Designing a nanobody against an Armatimonas hemoglobin-like flavoprotein

This site on the hemoglobin-like flavoprotein of Armatimonas poses a mixed chemical problem: its helices present greasy side chains beside charged ones. A binder has to cover the former without burying the latter unpartnered.

Target sequence: MTETQKQLLRTVLEAALAEPPAGEETLASLFYDRLFTVAPGVRPLFHNRLSIQEEKFTQMLVMLHNSLDRLDHLVPTVWQSGRNHKLYGAESAHYEVVGEVLLWALGEKLGPESLTEEVRAAWNEFYNLLSLIMQEAAESG

Starting nanobody: QLQLVESGGGLVQAGGSMRLSCAASRNIIIYHVGWHRQAPGKQRELVAKIYLDTTDYADSVKGRFTISRDNTKNTVYLQMNSLKVEDTAVYYCAARRPYGEKEYWGQGTQVTVSS

The predicted pose of the binder on its target:
């Protein structure tokens, strides 16, 4: 990832994670509402209450934002997520759906004009990295 | 399981340039990847390594060699400039997973620098 791409992601994540105005949904709420609508078959893989899942999602994205300057810093947490997803039966097709839903949720939170071709490309490169870490962790040992 | 194939070696005059390729049988973007070399009668030594957005080099090649990666081709490169006769060796690509103990090695490619 280029420095320009990292700066685009930093800007997008800061905006998407900002406290919403009263009555508007968080990024996490948009994400899970959409995920369970388009892929209802993944619902059984989630064992926590939705509020806990949304908090974990938000904390993960904050950590990812803070690690954009040093990508090696994100590996321990993302690796462990991949190990945990294997235990709960997550498959490679699930990562594809999650990536599509997350990008949709970013567009809903920020407005469709915020998802320029450049922003989409930067996000897809970043998400592919995260997905590979998780899938390699699931395949190890 | 993971296969690595080096290519791009051969004969080059001192002061010349050469690029080595390490093609992987699967995506290695998150692997620790290194180039090693072994000159006749010497021990294998690390030359360069890449991990995510971090690179590192042996002092003997700093400023002359550049490691890089093409994630769309599952390939790691070693660009070698200002080659010296003492750079003559078999060059090996090696890769290891994060938290993995097993190293995967290629078969090597010969680089010969003539004066």
């Amino acid at each position: 990832m280029t420095e320009t791409q990292k700066q685009l992601l930093r800007t997008v994540l800061e905006a998407a994670l900002a406290e919403p105005p009263a009555g508007e949904e968080t990024l996490a709420s948009l994400f899970y509402d959409r995920l369970f609508t388009v892929a209802p078959g993944v619902r059984p893989l989630f064992h926590n209450r939705l509020s806990i899942q949304e908090e974990k999602f938000t904390q993960m994205l904050v950590m990812l934002h803070n690690s954009l300057d040093r990508l090696d810093h994100l590996v321990p947490t993302v690796w462990q997520s991949g190990r945990n997803h294997k235990l709960y039966g997550a498959e490679s097709a699930h990562y594809e759906v999650v990536g599509e839903v997350l990008l949709w949720a970013l567009g809903e939170k920020l407005g469709p004009e915020s998802l320029t071709e450049e922003v989409r490309a930067a996000w897809n490169e970043f998400y592919n990295l995260l997905s590979l870490i998780m899938q390699e962790a699931a395949e190890s040992g | 399981q993971l296969q690595l194939v080096e290519s791009g070696g051969g004969l080059v005059q001192a002061g010349g340039s050469m690029r080595l390729s390490c093609a992987a049988s699967r995506n290695i973007i998150i692997y620790h990847v290194g180039w090693h070399r072994q000159a006749p009668g010497k021990q294998r030594e690390l030359v360069a390594k890449i991990y995510l957005d971090t690179t590192d080099y042996a002092d003997s090649v700093k400023g002359r060699f550049t490691i890089s990666r093409d994630n769309t081709k599952n390939t790691v490169y070693l660009q070698m400039n200002s080659l010296k006769v003492e750079d003559t060796a078999v060059y090996y690509c090696a890769a290891r997973r994060p938290y993995g103990e097993k190293e995967y090695w290629g078969q090597g490619t010969q680089v010969t620098v003539s004066s």

Every structure here is predicted, and every binding outcome is computed from those structures rather than measured. Numbering runs sequentially along each chain, not by an antibody scheme.

Initially, the binder's CDR1 loop meets target L129, L132, I133, E136 and E139. CDR2 meets target K6, L71 and D72, while CDR3 reaches target V75, W79 and E136. Each step alters the parent sequence, meaning the best design so far.

Step 1. Q: Is Y51W predicted to improve or spoil binding? A: To spoil it. Binder Y51 in CDR2 rests against target D72, and with tryptophan the model cannot place the binder reliably. The larger ring may fit poorly beside this aspartate.

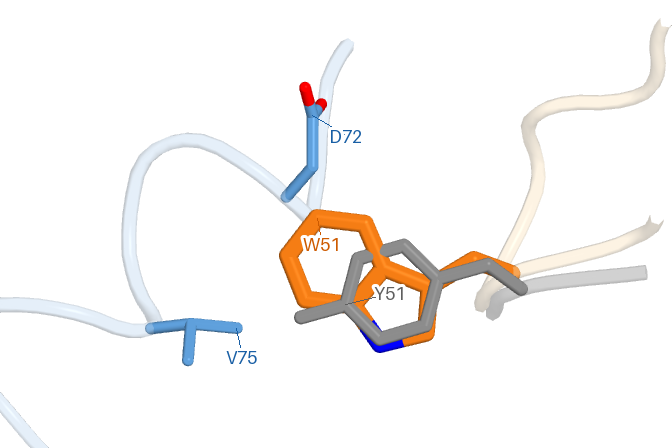
Y51W near target D72 and V75, with the old side chain gray, the new one orange and target residues blue. The close-ups each come from a single predicted structure, whose polar contacts are dashed; only those that persist from model to model count as bonds in the text.

Step 2. Q: Does the P98W variant bind more tightly than the parent sequence in the model? A: No, predicted binding is far weaker. Binder P98 in CDR3 touches target V75 and W79, whereas the variant has no dependable docking arrangement. Tryptophan is plausibly too bulky here.

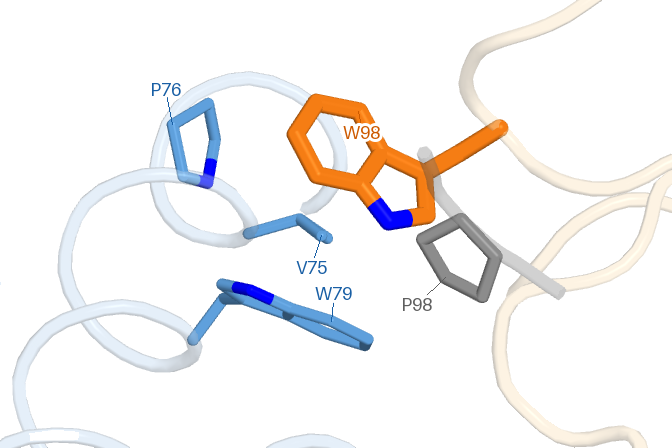
P98W near target V75, P76 and W79.

Step 3. Q: How does Y31W stack up against the parent sequence on predicted binding? A: Ahead of it, so W31 is carried forward. This CDR1 position keeps its hydrogen bond to target E136 but stops packing against it. Binder R26 also loses its salt bridge to target E139, and binder P98 leaves target V75. These contacts do not explain the gain.

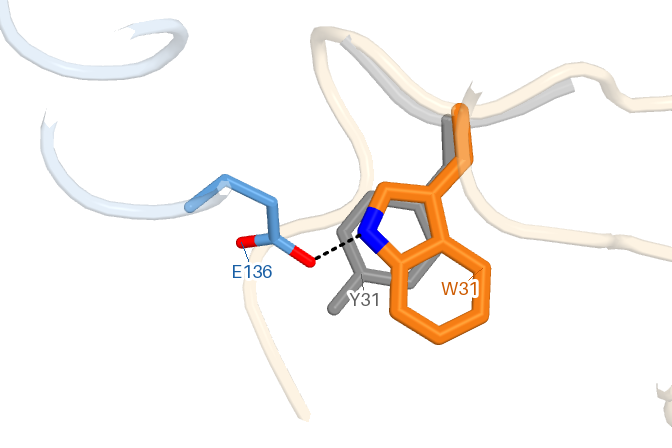
Y31W beside target E136.

Step 4. Q: Does D53Y with Y99Q gain or lose predicted affinity? A: It loses a great deal. Binder D53 forms a salt bridge with target K6 and a hydrogen bond to the backbone of target L71, while binder Y99 leans on target W79. The variant cannot be docked convincingly. Losing either the charge pair or the aromatic contact could be responsible.

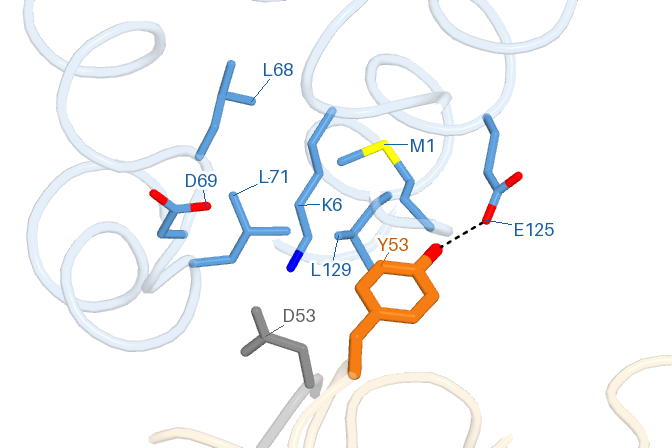
D53Y near target K6, L68, D69 and L71.

Step 5. Q: Is Y99V expected to lose or gain affinity? A: Neither, and the parent sequence stays. Valine still touches target W79, suggesting that a small hydrophobic group can serve here. Elsewhere, binder W31 trades its hydrogen bond to target E136 for packing, binder R97 also settles against E136, and binder D53 eases away from target L71.

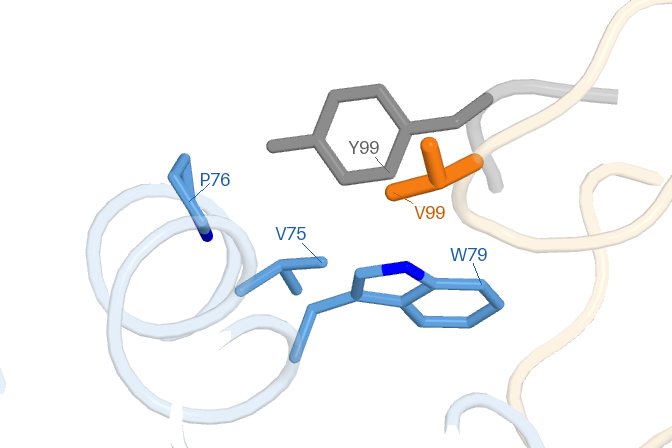
Y99V near target V75, P76 and W79.

Step 6. Q: Would P98I with K102E give a better predicted binder? A: Yes, and both join the parent sequence. Binder P98 touches only target W79, whereas I98 also reaches V75 and I133. Binder position 102 makes no lasting contact either way, and binder W31 loses its hydrogen bond to target E136. Fuller coverage of the hydrophobic patch is a likely explanation, though neither substitution is tested alone.

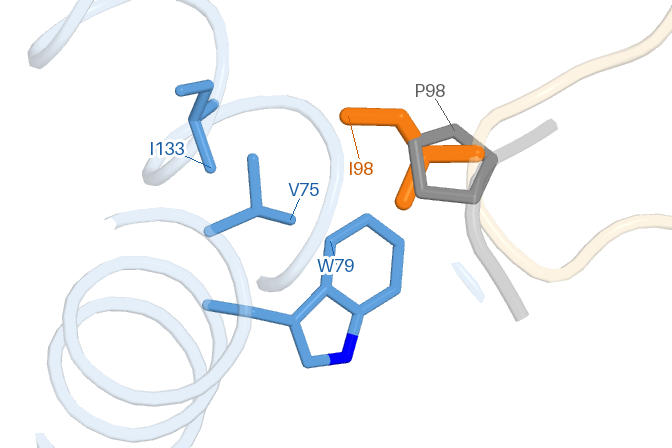
P98I among target V75, W79 and I133.

Step 7. Q: Does L52V with Y99F tend to improve or spoil modelled binding? A: It spoils it badly. Binder L52 lies against target L71 and D72, and binder Y99 now against target V75 and W79. The variant yields no trustworthy complex, and this pair cannot show which substitution is responsible.

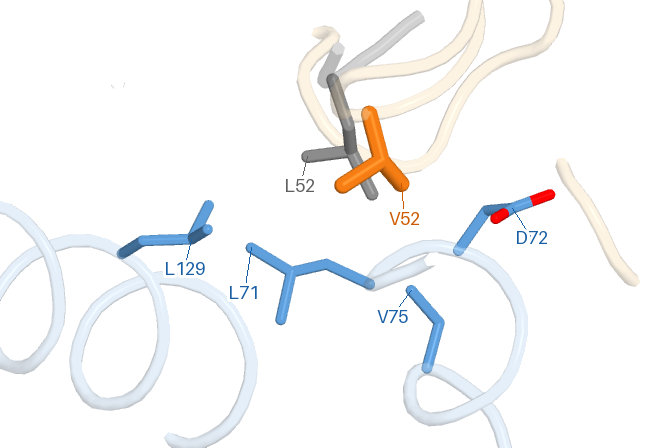
L52V near target L71, D72, V75 and L129.

Step 8. Q: Is the variant with Y51A and L52F predicted to bind more tightly? A: No, far more weakly, and its placement is uncertain. Alanine removes the binder ring lying against target D72, while phenylalanine enlarges the side chain at target L71 and D72. A gap, crowding or both may unsettle CDR2.

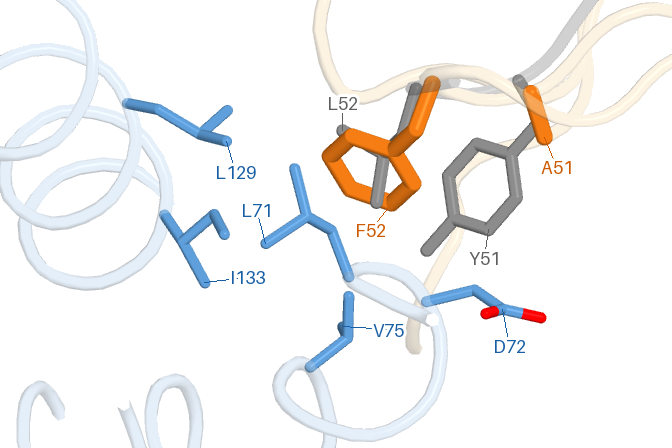
Y51A and L52F near target L71, D72 and V75.

Step 9. Q: How does Y99F alone compare with the parent sequence on predicted binding? A: Far behind it. Binder Y99 covers target V75 and W79, and removing just its hydroxyl leaves no reliable binding mode. This could suffice to account for step 7. The contacts offer no explanation: Y99 shows no hydrogen bond to the target, and valine, also lacking a hydroxyl, is tolerated in an earlier parent sequence.

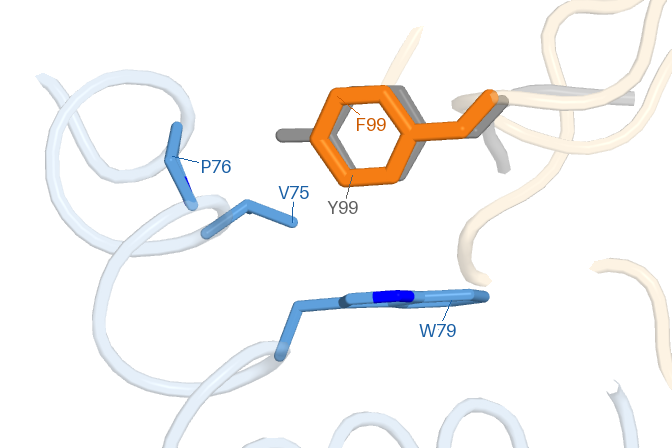
Y99F near target V75, P76 and W79.

Step 10. Q: Does Y51H with Y99F gain or lose computed affinity? A: It loses heavily. The binder's tyrosines touch target D72, V75 and W79, but their replacements give no credible complex. Since Y99F alone is so damaging, histidine's own effect remains unknown.

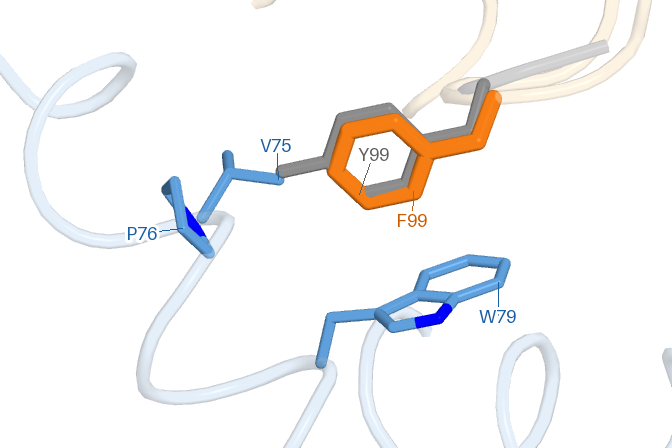
Y99F with target V75, P76 and W79.

Step 11. Q: Is I30S expected to lose or gain affinity relative to the parent sequence? A: To lose it, by a wide margin. Binder I30 nestles against target L132, I133 and E136, whereas serine offers only a hydrogen bond to E136. Binder D53 also loses its bond to the target L71 backbone. The new polar contact apparently cannot replace hydrophobic burial.

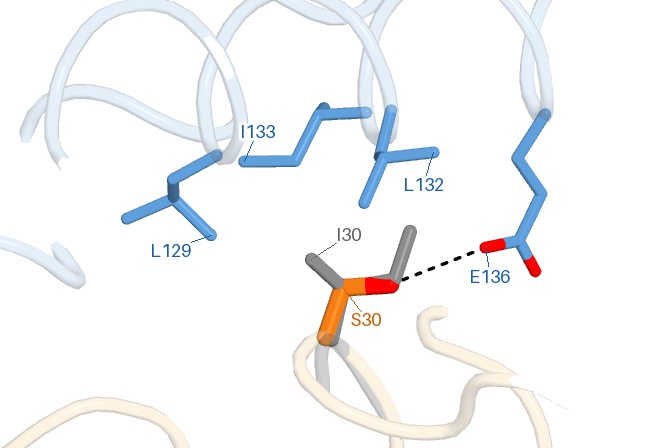
I30S near target L129, L132, I133 and E136.

Step 12. Q: Would I30R give a better binder, by prediction? A: No, a far worse one, with no settled position on the target. A long, charged arginine probably suits target L132 and I133 much less than isoleucine does, even with acidic E136 nearby.

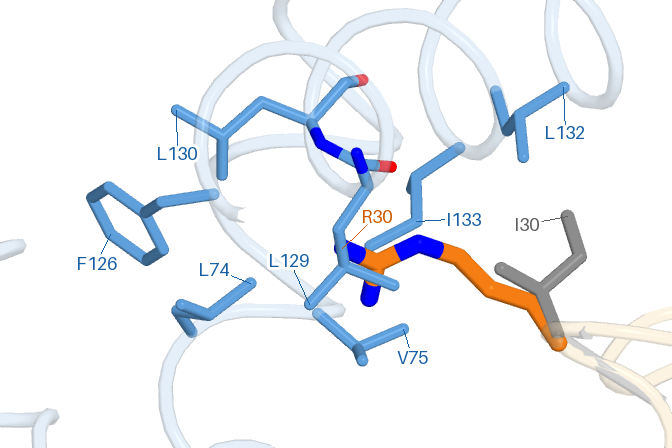
I30R overlaid on the parent's pose, near target V75, L129, L132 and I133.

Step 13. Q: Is I29Q predicted to improve or spoil binding? A: To improve it, and Q29 enters the parent sequence. Both side chains lie against target L132, so the contacts leave the gain unexplained. Glutamine may keep that packing while presenting its amide to water.

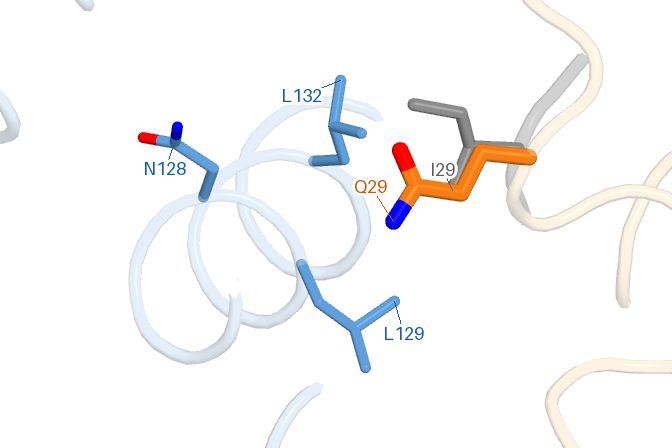
I29Q near target N128, L129 and L132.

Step 14. Q: Does the variant with H32P and R96T bind more tightly in the model? A: No, predicted binding is weaker. Neither binder position touches the target consistently, before or after, but binder I98 loses contact with target I133. This suggests an indirect effect on loop shape from either substitution or both.

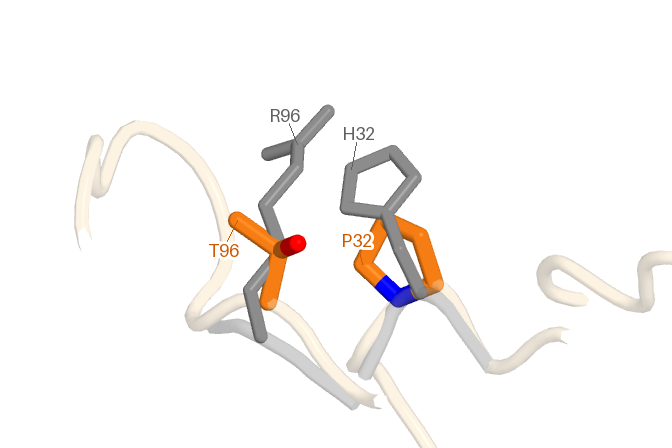
H32P and R96T, with no target residue close enough to draw.

Step 15. Q: Where does N27P with I30W stand against the parent sequence on predicted binding? A: Far behind it. Binder N27 grazes target L132, a contact proline gives up. Binder W30 retains isoleucine's partners and adds a hydrogen bond to target E136. Meanwhile, binder L52 reaches target L129, and binder D53 loses its bond to the target L71 backbone. Added bulk or a stiffer loop may shift the binder.

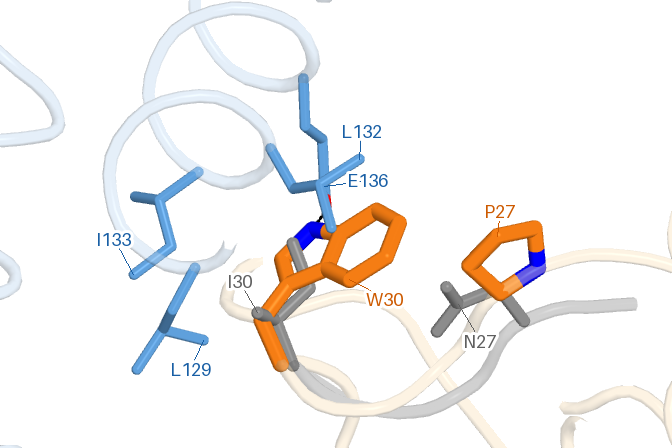
N27P and I30W with target L129, L132, I133 and E136.

Step 16. Q: Does I30V with Y99W gain or lose predicted affinity? A: It loses a great deal. Binder V30 keeps isoleucine's partners. Binder W99 stays on target W79, exchanges V75 for S140 and hydrogen-bonds to the E136 backbone. Binder W31 and R97 gain polar links to target E136 and E139, respectively, but binder D53 again loses its bond to target L71. The new contacts may come at the expense of CDR2's fit, though neither substitution is isolated.

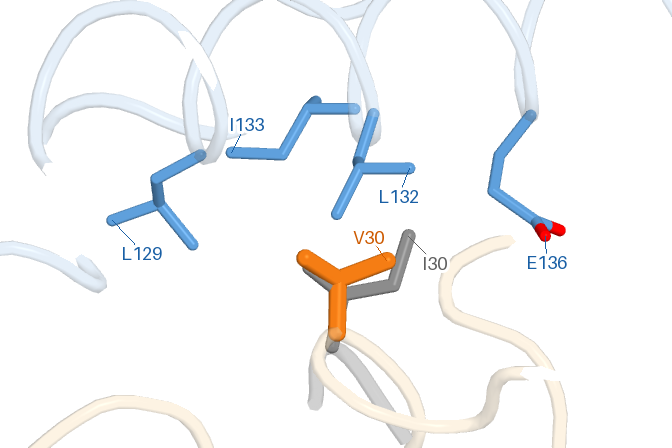
I30V near target L129, L132, I133 and E136.

The best design overall comes from step 13 and carries I29Q, Y31W, P98I and K102E. Its predicted binding is far better than the starting nanobody's, with moderate confidence in the modelled interface.

Final sequence: QLQLVESGGGLVQAGGSMRLSCAASRNIQIWHVGWHRQAPGKQRELVAKIYLDTTDYADSVKGRFTISRDNTKNTVYLQMNSLKVEDTAVYYCAARRIYGEEEYWGQGTQVTVSS

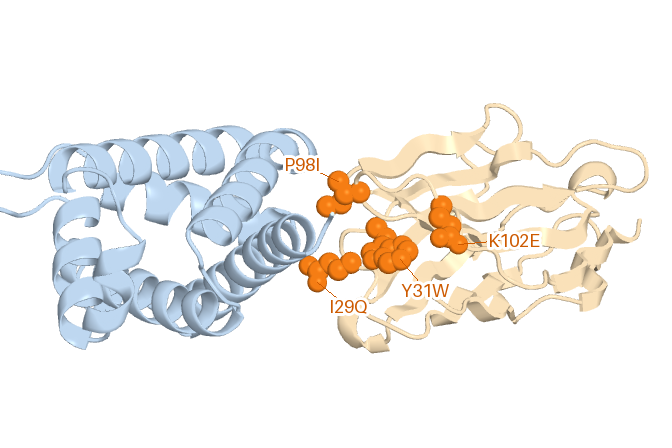
The final complex, with the target pale blue, the binder pale orange and side chains that differ from the start as orange spheres.

The predictions favor a hydrophobic centre of medium-sized, branched side chains: binder I30 against target L132, I133 and E136, and binder I98 (tested only alongside E102) against target V75, W79 and I133. Beside these, they favor binder Y99 on target V75 and W79, with valine comparable in an earlier background. Binder Q29 and W31 are also preferred, although W31 ends with no steady target contact.

Around that centre, the favored design pairs binder R97 with target E136, lays binder Y51 and L52 along target L71 and D72, and uses binder D53 to engage target K6 and the L71 backbone. The predictions argue against serine or arginine at binder position 30, tryptophan at 51 or 98, and phenylalanine at 99. Less directly, they caution against disturbing loop residues that make no contact, or adding hydrogen bonds at the cost of the one D53 makes.